Researcher: A phenylalanine sits on a strand in the middle of this site, with several antibody side chains gathered around it. The target is an HTH arsR-type domain-containing protein from Oscillospiraceae, possibly just one domain of it.

The target sequence is: MSNILNEEAAVKVFNALSDKTRLNIVRELMSGEKACSELISRFNLSKSTFSHHAKVLARCGLVEFRREGKFLFFSLNREVLGGCIELLK

The starting antibody Fv is: VH: EVQLVESGGDLVKPGGSLKLSCAASGFTFEDYFMSWVRQTPDKRLEWVATIIDGIDLSYYPDTVKGRFTISRDNAKNTLYLQMSSLKSEDTAMYYCTRIIQSIITGVYGMDYWGQGTSVTVSS VL: NIMMTQSPSSLAVSAGEKVTMNCKSSQSIYHSQWKRNALAWYQQKPGQSPKLLIYWVSNRASGVPDRFTGSGSGTDFTLTISSVQTEDLAVYYCHQYLRLSHLTFGGGTKLEIK

Computed backbone of the complex, before any changes:
């Protein structure tokens, strides 16, 4: 069971998800980690636009990173997402 | 083989600024996340900053957030730590570290540490 | 915040003896994607930088002798040295790396050789 987030942390998560692109990026990550280049291509984003969205998702704790050679991989922190849901129950 | 060499440590007054450098060699620098860790005089280790290259993102603990900035220059194989508004509690040995990652096991630990550079903040 | 607590703060043993030291995290450090606890052990010999010893609880880093063994589950972890050598004189630190945004270390266990 996910831990409950405090309200301040949860507000940051909800703000991050209040954008259609960021919401869909999170939905894409539900199936596992994805390369940065794959997400940019799939959503037809510029690198700078993607970087902005990635930073918003990272600063609220929803996404995490792994580097493998030149590739940067994104993954979802399911515990943070679950913690927001638990707060609303 | 892998080498991390820190420099720039000095004696500074409270409120002062200092920029540390870490020269990296023996590996493909741009392929790794990099971090700074400090060791205070009581021998405690404290993580100070991590840089996520590629998306211009850095992480800091609350103790230094807003005062310290980690950056890197991949062309020069150099990691930096810009410190400002220094306090006596920032007195420490500052280590440059490499975060190791693997396809099989994911992200784990800091596998290489430099020799450190000493920062003393005293009134 | 994930706090790491080590015990004992120091200990002294004779060469050849078995040593066990403990590390406790204040909350889970289990990584759901990698299905492992994100715990490392570092060795810092006098006058030297810390050196990675163990990662993911029980995996020895390259060049680390077999006498060093890591174990643990839940929030309780141990480092064991099966037959202490004189060169093992050091401070040992545990470290959690569950999230790159929040990295913490234990306070250390100083090992002395009588």
């Amino acid at each position: 069971m996910s831990n409950i987030l405090n309200e301040e942390a949860a507000v940051k998560v909800f703000n991050a998800l209040s954008d259609k692109t960021r919401l869909n990026i999170v939905r894409e990550l539900m199936s596992g980690e994805k390369a940065c280049s794959e997400l940019i291509s799939r959503f037809n984003l510029s690198k700078s636009t993607f970087s902005h969205h990635a930073k918003v998702l990272a600063r609220c704790g929803l996404v995490e990173f792994r580097r493998e050679g030149k590739f940067l991989f994104f993954s979802l922190n399911r515990e943070v997402l679950g913690g927001c849901i638990e707060l609303l129950k | 083989e892998v080498q991390l060499v820190e420099s720039g440590g000095d004696l500074v007054k409270p409120g002062g600024s200092l920029k540390l450098s870490c020269a990296a060699s023996g590996f493909t620098f741009e392929d790794y996340f990099m971090s700074w860790v400090r060791q205070t005089p009581d021998k405690r280790l404290e993580w100070v900053a991590t840089i996520i290259d590629g998306i211009d993102l850095s992480y800091y603990p609350d103790t230094v957030k807003g005062r310290f900035t980690i950056s890197r220059d991949n062309a020069k194989n150099t990691l930096y730590l810009q410190m400002s508004s220094l306090k006596s509690e920032d007195t420490a040995m500052y280590y440059c570290t490499r975060i190791i990652q693997s396809i099989i096991t994911g992200v784990y630990g800091m596998d290489y540490w430099g020799q450190g550079t000493s920062v003393t903040v005293s009134s | 915040n994930i706090m790491m607590t080590q015990s004992p703060s120091s200990l002294a043993v004779s060469a050849g003896e078995k040593v066990t030291m403990n590390c406790k995290s204040s909350q889970s450090i289990y990584h759901s994607q990698w299905k492992r606890n994100a715990l490392a052990w570092y060795q810092q010999k006098p006058g030297q930088s810390p050196k990675l010893l163990i990662y993911w609880v029980s995996n020895r880093a390259s060049g680390v002798p077999d006498r060093f063994t890591g174990s643990g589950s839940g929030t309780d972890f141990t480092l064991t040295i099966s037959s202490v050598q004189t060169e093992d004189l050091a401070v040992y630190y545990c470290h959690q790396y569950l999230r790159l945004s929040h990295l913490t270390f234990g306070g250390g266990t100083k090992l002395e050789i009588k």

With each chain numbered sequentially, HC for heavy and LC for light, how do they meet?

Modeller: Every structure and outcome here is computed, not measured. That phenylalanine is target F65, contacted by HC F33, I52, I55 and L57. The heavy chain also reaches the neighbouring strand residues R66 to E68 and a helix bearing S51, K55 and R59. LC R99 forms a salt bridge with target E64, and LC Q33 hydrogen-bonds to target S75.

Researcher: HC I104, in CDR-H3, has no steady contact with the target. What does I104K do?

Modeller: This variant is expected to be a stronger binder and becomes the incumbent, the design on which mutations are built and judged. The lysine makes no steady contact either, but HC Q101 now rests against target R66. The benefit may be indirect, through the loop's shape.

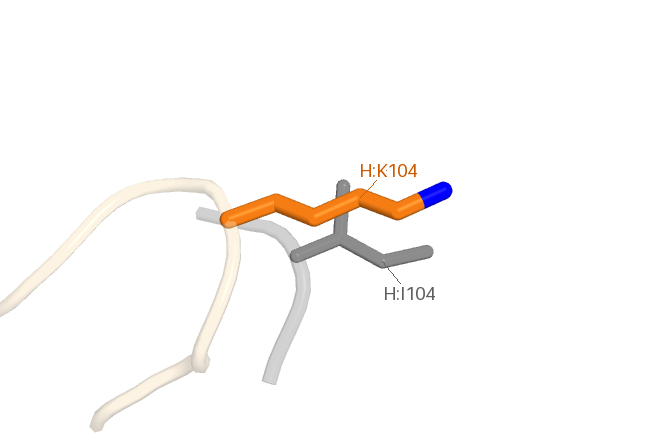
HC I104K, with no target residue near enough to draw; close-ups show old side chains in gray, new ones in orange and target residues in blue. Dashes in these pictures mark polar contacts in a single prediction; the text counts only contacts that most of the models share.

Researcher: In the same loop, HC S102 only grazes target R66. What about S102T?

Modeller: Predicted binding is essentially unchanged, so serine stays. Threonine grazes R66 too, and its extra methyl apparently finds nothing useful to do.

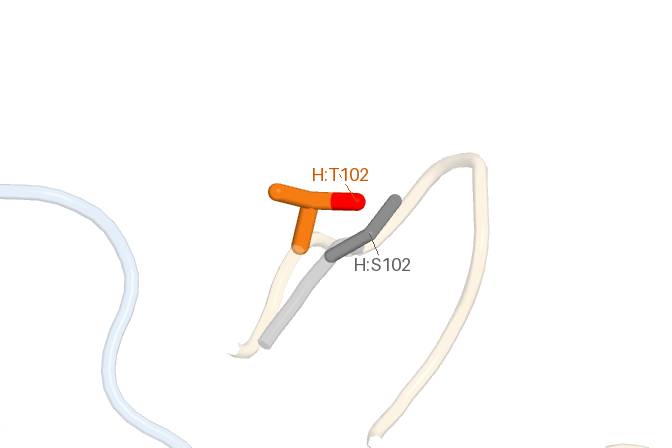
HC S102T, with no target residue close enough to show.

Researcher: LC S32, in CDR-L1, brushes target E79. And S32K?

Modeller: It is predicted to destabilize the complex and is dropped. The lysine does lie against E79 and form a salt bridge, so the contacts don't explain the loss. An exposed ion pair may not repay the cost of shedding water and immobilizing a long side chain.

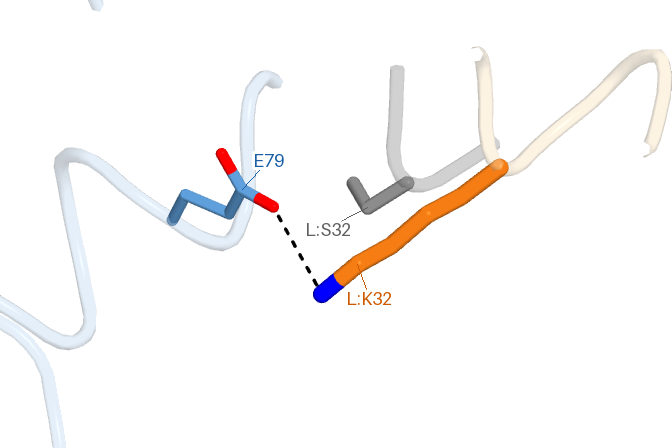
LC S32K beside target E79.

Researcher: HC F33, in CDR-H1, sits against target F65, R66, R67 and L72. How does F33Y fare?

Modeller: The variant is expected to be a much weaker binder and is discarded. No reliable binding arrangement emerges. Tyrosine adds only a hydroxyl, which suggests this enclosed spot lacks room or a polar partner for it.

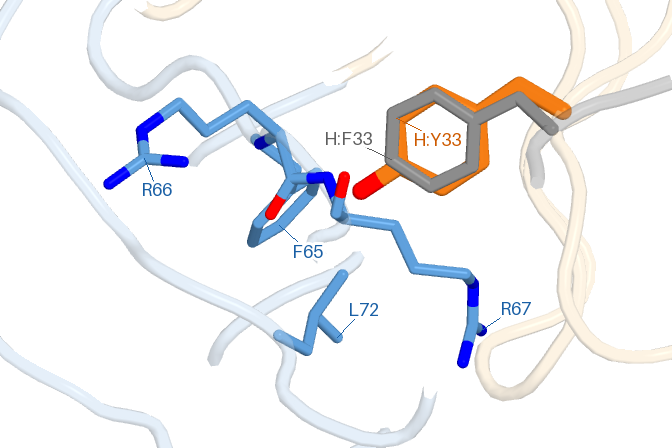
HC F33Y with target F65, R66, R67 and L72.

Researcher: Nearby, HC D31 touches target G69 and hydrogen-bonds to the backbone of K70. What follows from D31I?

Modeller: A weaker binder is expected, so aspartate remains. Isoleucine leans on G69 and K70 but cannot make that hydrogen bond, and HC Q101 loses its contact with target R66. Nonpolar contact seems a poor exchange at this target loop.

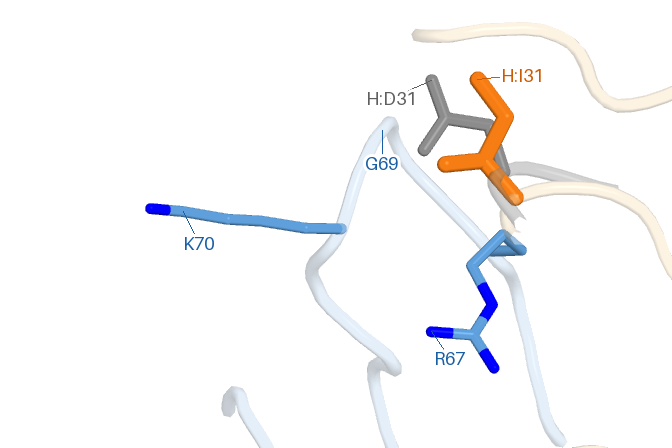
HC D31I near target R67, G69 and K70.

Researcher: Back at HC F33, amid target F65, R66, R67 and L72, what does F33R give?

Modeller: It is predicted to destabilize the complex severely and is set aside. The antibody has no dependable placement. A long, positive side chain would probably be hard to bury beside two target arginines.

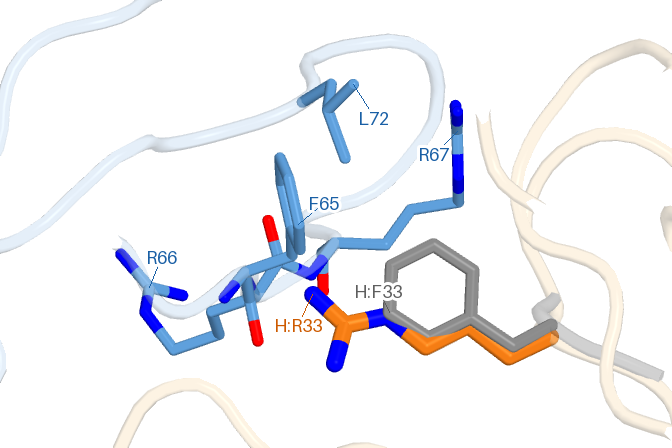
HC F33R, overlaid on the incumbent's pose, with target F65, R66, R67 and L72.

Researcher: HC D53, in CDR-H2, holds target R67 by a backbone hydrogen bond and a salt bridge. What about D53L?

Modeller: Expect a far weaker binder, with no trustworthy model of the complex, so the incumbent stands. Leucine removes the charge that pairs with R67, and may also disturb the turn that presents the backbone.

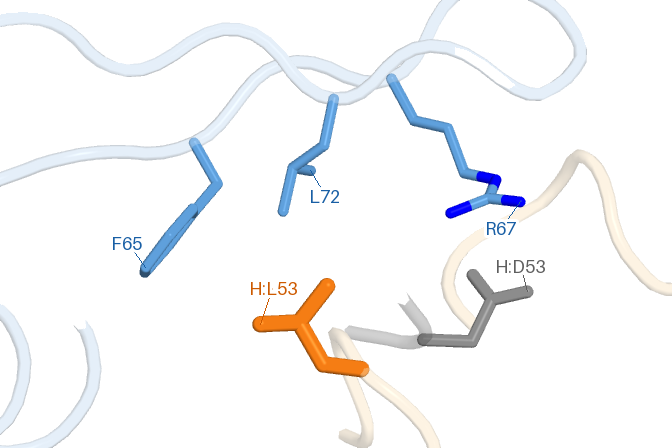
HC D53L with target F65, R67 and L72.

Researcher: Further along CDR-H2, HC L57 contacts target K55 and F65. And L57F?

Modeller: This mutation is predicted to stabilize the complex and joins I104K in the incumbent. The ring keeps both contacts and reaches target A58 and R59, while HC Y59 settles against F65. HC I52 loses target L72, and LC H31 loses a hydrogen bond to target E64. The broader face probably covers the nonpolar surface between helix and strand well enough to compensate.

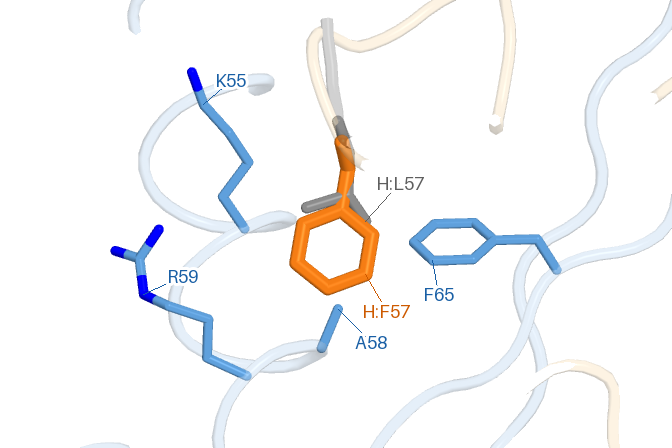
HC L57F against target K55, A58, R59 and F65.

Researcher: HC G54 skims target R67, and HC F57 now spans target K55, A58, R59 and F65. What does G54P/F57W do?

Modeller: The pair is expected to make a weaker binder and is not kept. Proline meets target L72, and HC E30 gains a backbone hydrogen bond to R67. But tryptophan holds only the helix, losing F65, and HC Q101 and I103 come off target R66. Either the stiffer turn or the bulkier ring could be responsible.

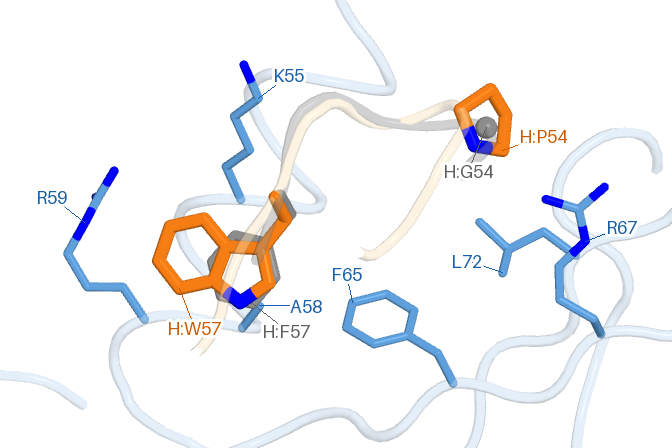
HC G54P/F57W with target K55, A58, R59, F65, R67 and L72.

Researcher: HC F33 still touches target F65, R66, R67 and L72. How does F33Y behave with F57 in place?

Modeller: Again it is predicted to destabilize the complex greatly, and it is dropped. No credible binding mode appears, so the apparent intolerance of the hydroxyl holds in both backgrounds.

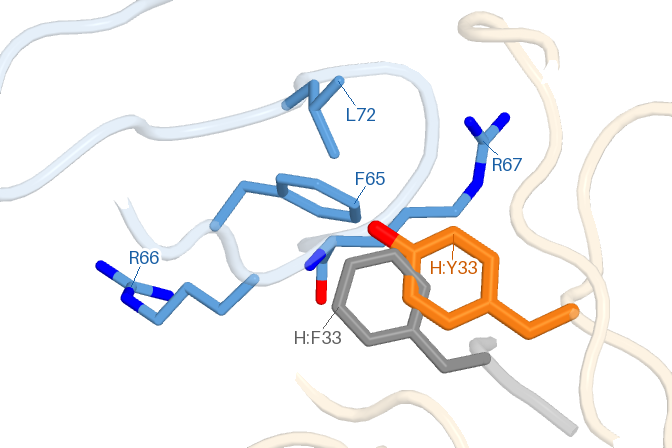
HC F33Y among target F65, R66, R67 and L72.

Researcher: HC E30, in CDR-H1, has only a glancing contact with target R67. What of E30S?

Modeller: It is expected to bind about as well, and the incumbent is unchanged. Serine is equally peripheral, which suggests the glutamate's charge contributes little here.

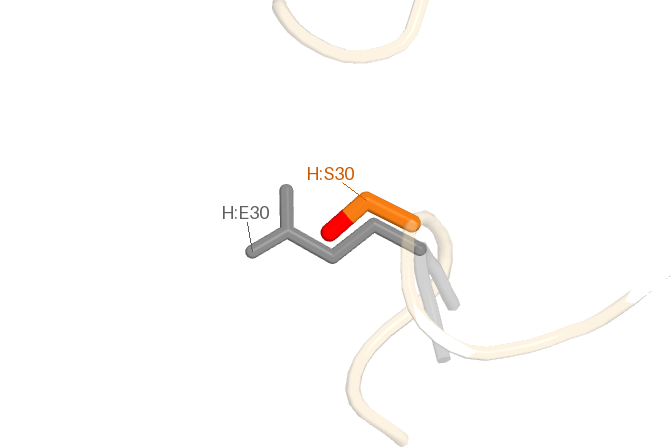
HC E30S, with no target residue within drawing range.

Researcher: Take HC F33L/S58A. F33 has those same target neighbours, F65, R66, R67 and L72, while S58 in CDR-H2 makes no lasting contact.

Modeller: This variant is expected to be a stronger binder, and both mutations are carried forward. Leucine touches only R67, and alanine stays off the target. Elsewhere, HC I52 regains L72, HC Q101 makes a backbone hydrogen bond to R66, and HC S102 hydrogen-bonds to target E68. A smaller nonpolar residue at 33 may let CDR-H3 settle against the strand, though neither mutation can be credited alone.

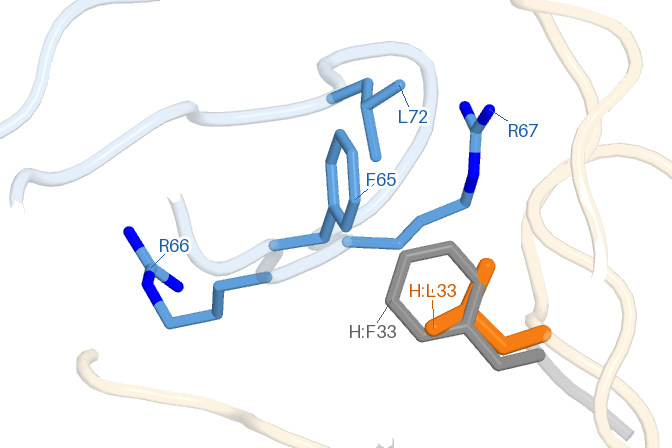
HC F33L with target F65, R66, R67 and L72.

Researcher: HC I103, in CDR-H3, lies on target R66 and makes a backbone hydrogen bond to target E68. What does I103R do?

Modeller: A large destabilization of the complex is predicted, so isoleucine stays. Arginine touches both residues but forms no salt bridge with E68. The hydrogen bond at 103 goes, as do those from HC Q101 to R66 and HC S102 to E68, and LC L100 leaves target F65. A positive charge beside R66 plausibly pushes the loop out of position.

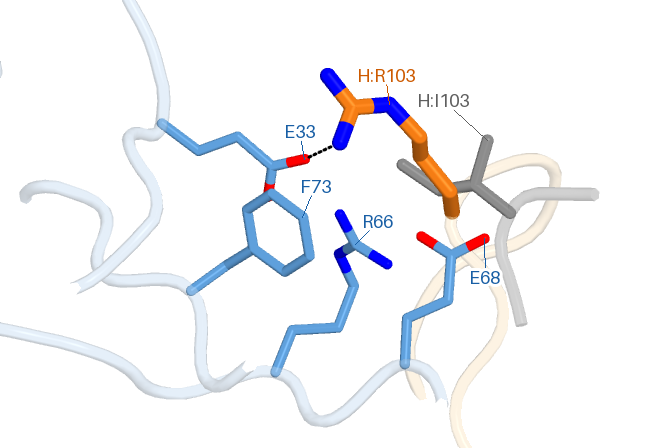
HC I103R with target E33, R66, E68 and F73.

Researcher: HC L33 touches target R67, and HC S102 hydrogen-bonds to target E68. How about L33M/S102Y?

Modeller: The result is expected to be a much weaker binder and is discarded. Methionine keeps R67, but tyrosine makes no steady contact. HC Q101 trades its hold on target R66 for contact with R67, and HC I55 loses target A54. Losing serine's hydrogen bond is a plausible cause, although methionine may contribute.

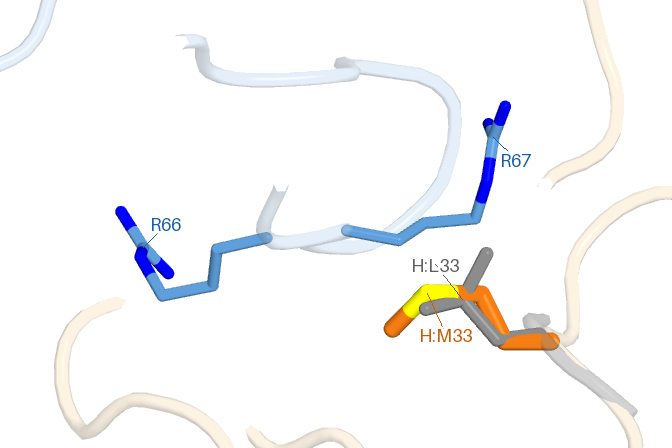
HC L33M beside target R66 and R67.

Researcher: HC D31 rests on target G69, and LC Q33 hydrogen-bonds to target S75. What happens with HC D31N/LC Q33N?

Modeller: Together they are predicted to destabilize the complex, and neither is kept. HC N31 still meets G69, but the shorter LC N33 loses S75 and merely brushes target R78. HC I103 gains contact with target E68, while the hydrogen bonds from HC Q101 to R66 and HC S102 to E68 disappear. Lost reach or lost charge could each matter.

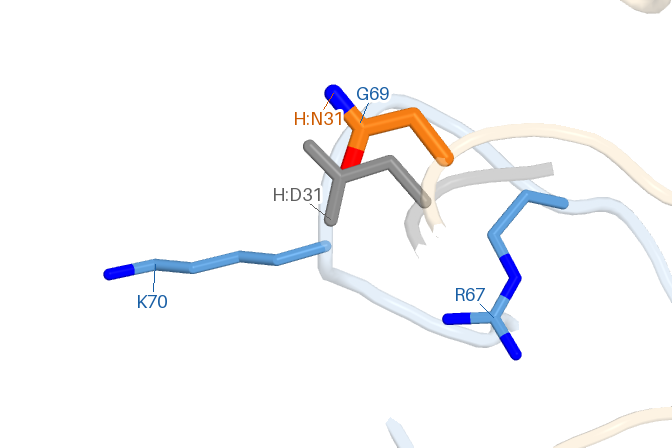
HC D31N near target R67, G69 and K70.

Researcher: HC D53 has its backbone hydrogen bond to target R67, and HC Y59 lies against target F65. And D53G/Y59R?

Modeller: This is expected to be a far weaker binder, and the incumbent holds. The prediction settles on no convincing arrangement. Glycine may loosen the turn, while arginine replaces a ring on F65 with a charge near target R59. The effects cannot be separated, though D53L also points to a need for aspartate.

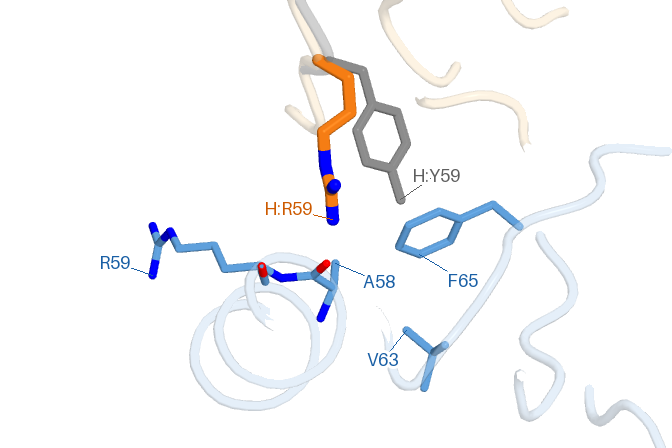
HC Y59R, overlaid on the incumbent's pose, with target A58, R59, V63 and F65.

Researcher: HC Y32, in CDR-H1, grazes target R67, and LC L100, in CDR-L3, contacts target F65. What about HC Y32T/LC L100M?

Modeller: They are predicted to destabilize the complex sharply and are left out. Threonine still grazes R67, and methionine hardly reaches F65. New contacts from HC D31 to target K70 and LC W34 to target R66 do not make up for it. Poorer cover of F65 may matter, or the tyrosine may support its own loop.

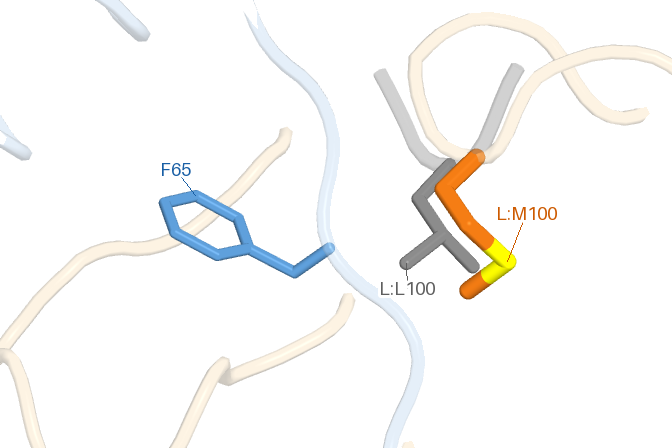
LC L100M beside target F65.

Researcher: HC I55, in CDR-H2, nestles against target A54 and F65, with a backbone hydrogen bond to target S51. What does I55V do?

Modeller: Valine is expected to give a much weaker binder, so isoleucine remains. No reliable complex is predicted. Only one carbon is removed, suggesting that a close fit between the target's helix and strand is important.

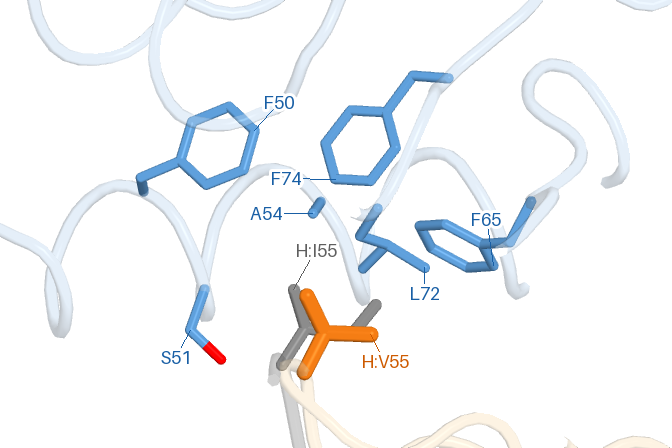
HC I55V with target F50, S51, A54, F65, L72 and F74.

Researcher: Which design comes out best overall?

Modeller: The one carrying HC F33L/L57F/S58A/I104K, with the light chain unchanged. It is expected to be a much stronger binder than the start, and its interface is modelled with confidence. HC K104 now touches target E68.

Its sequence is: VH: EVQLVESGGDLVKPGGSLKLSCAASGFTFEDYLMSWVRQTPDKRLEWVATIIDGIDFAYYPDTVKGRFTISRDNAKNTLYLQMSSLKSEDTAMYYCTRIIQSIKTGVYGMDYWGQGTSVTVSS VL: NIMMTQSPSSLAVSAGEKVTMNCKSSQSIYHSQWKRNALAWYQQKPGQSPKLLIYWVSNRASGVPDRFTGSGSGTDFTLTISSVQTEDLAVYYCHQYLRLSHLTFGGGTKLEIK

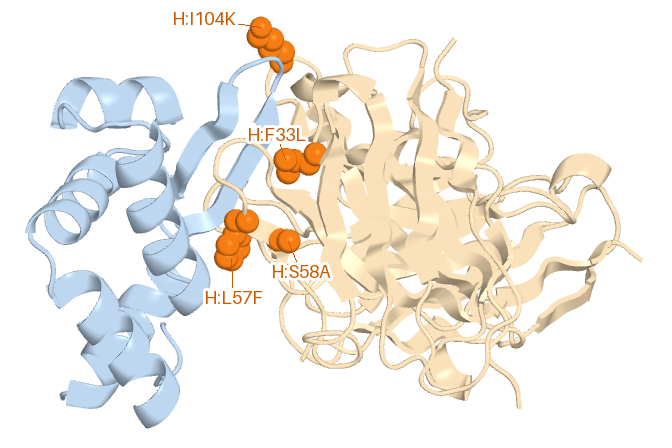
The whole final complex, with the target pale blue, the binder pale orange and side chains that differ from the start as orange spheres.

Researcher: So what does this target want from a binder?

Modeller: The predictions favor close nonpolar cover of target F65 and the adjacent helix: isoleucine at HC 55 and phenylalanine at HC 57, supported by HC I52, HC Y59 and LC L100. Along target R66 to E68, they favor hydrogen bonds from HC D53, Q101, S102 and I103, with a small hydroxyl side chain at 102, a nonpolar one at 103 and lysine at 104. HC 33 does best as leucine, seen only alongside A58. Around the rim, the favored design keeps HC D31 by target G69, HC D56 paired with target K55, LC R99 paired with target E64 and E79, and LC Q33 reaching target S75.

The predictions argue against tyrosine or arginine at HC 33, arginine at HC 103, replacing HC D53 and shortening HC I55. They also warn against assuming that an added salt bridge helps, as with lysine at LC 32.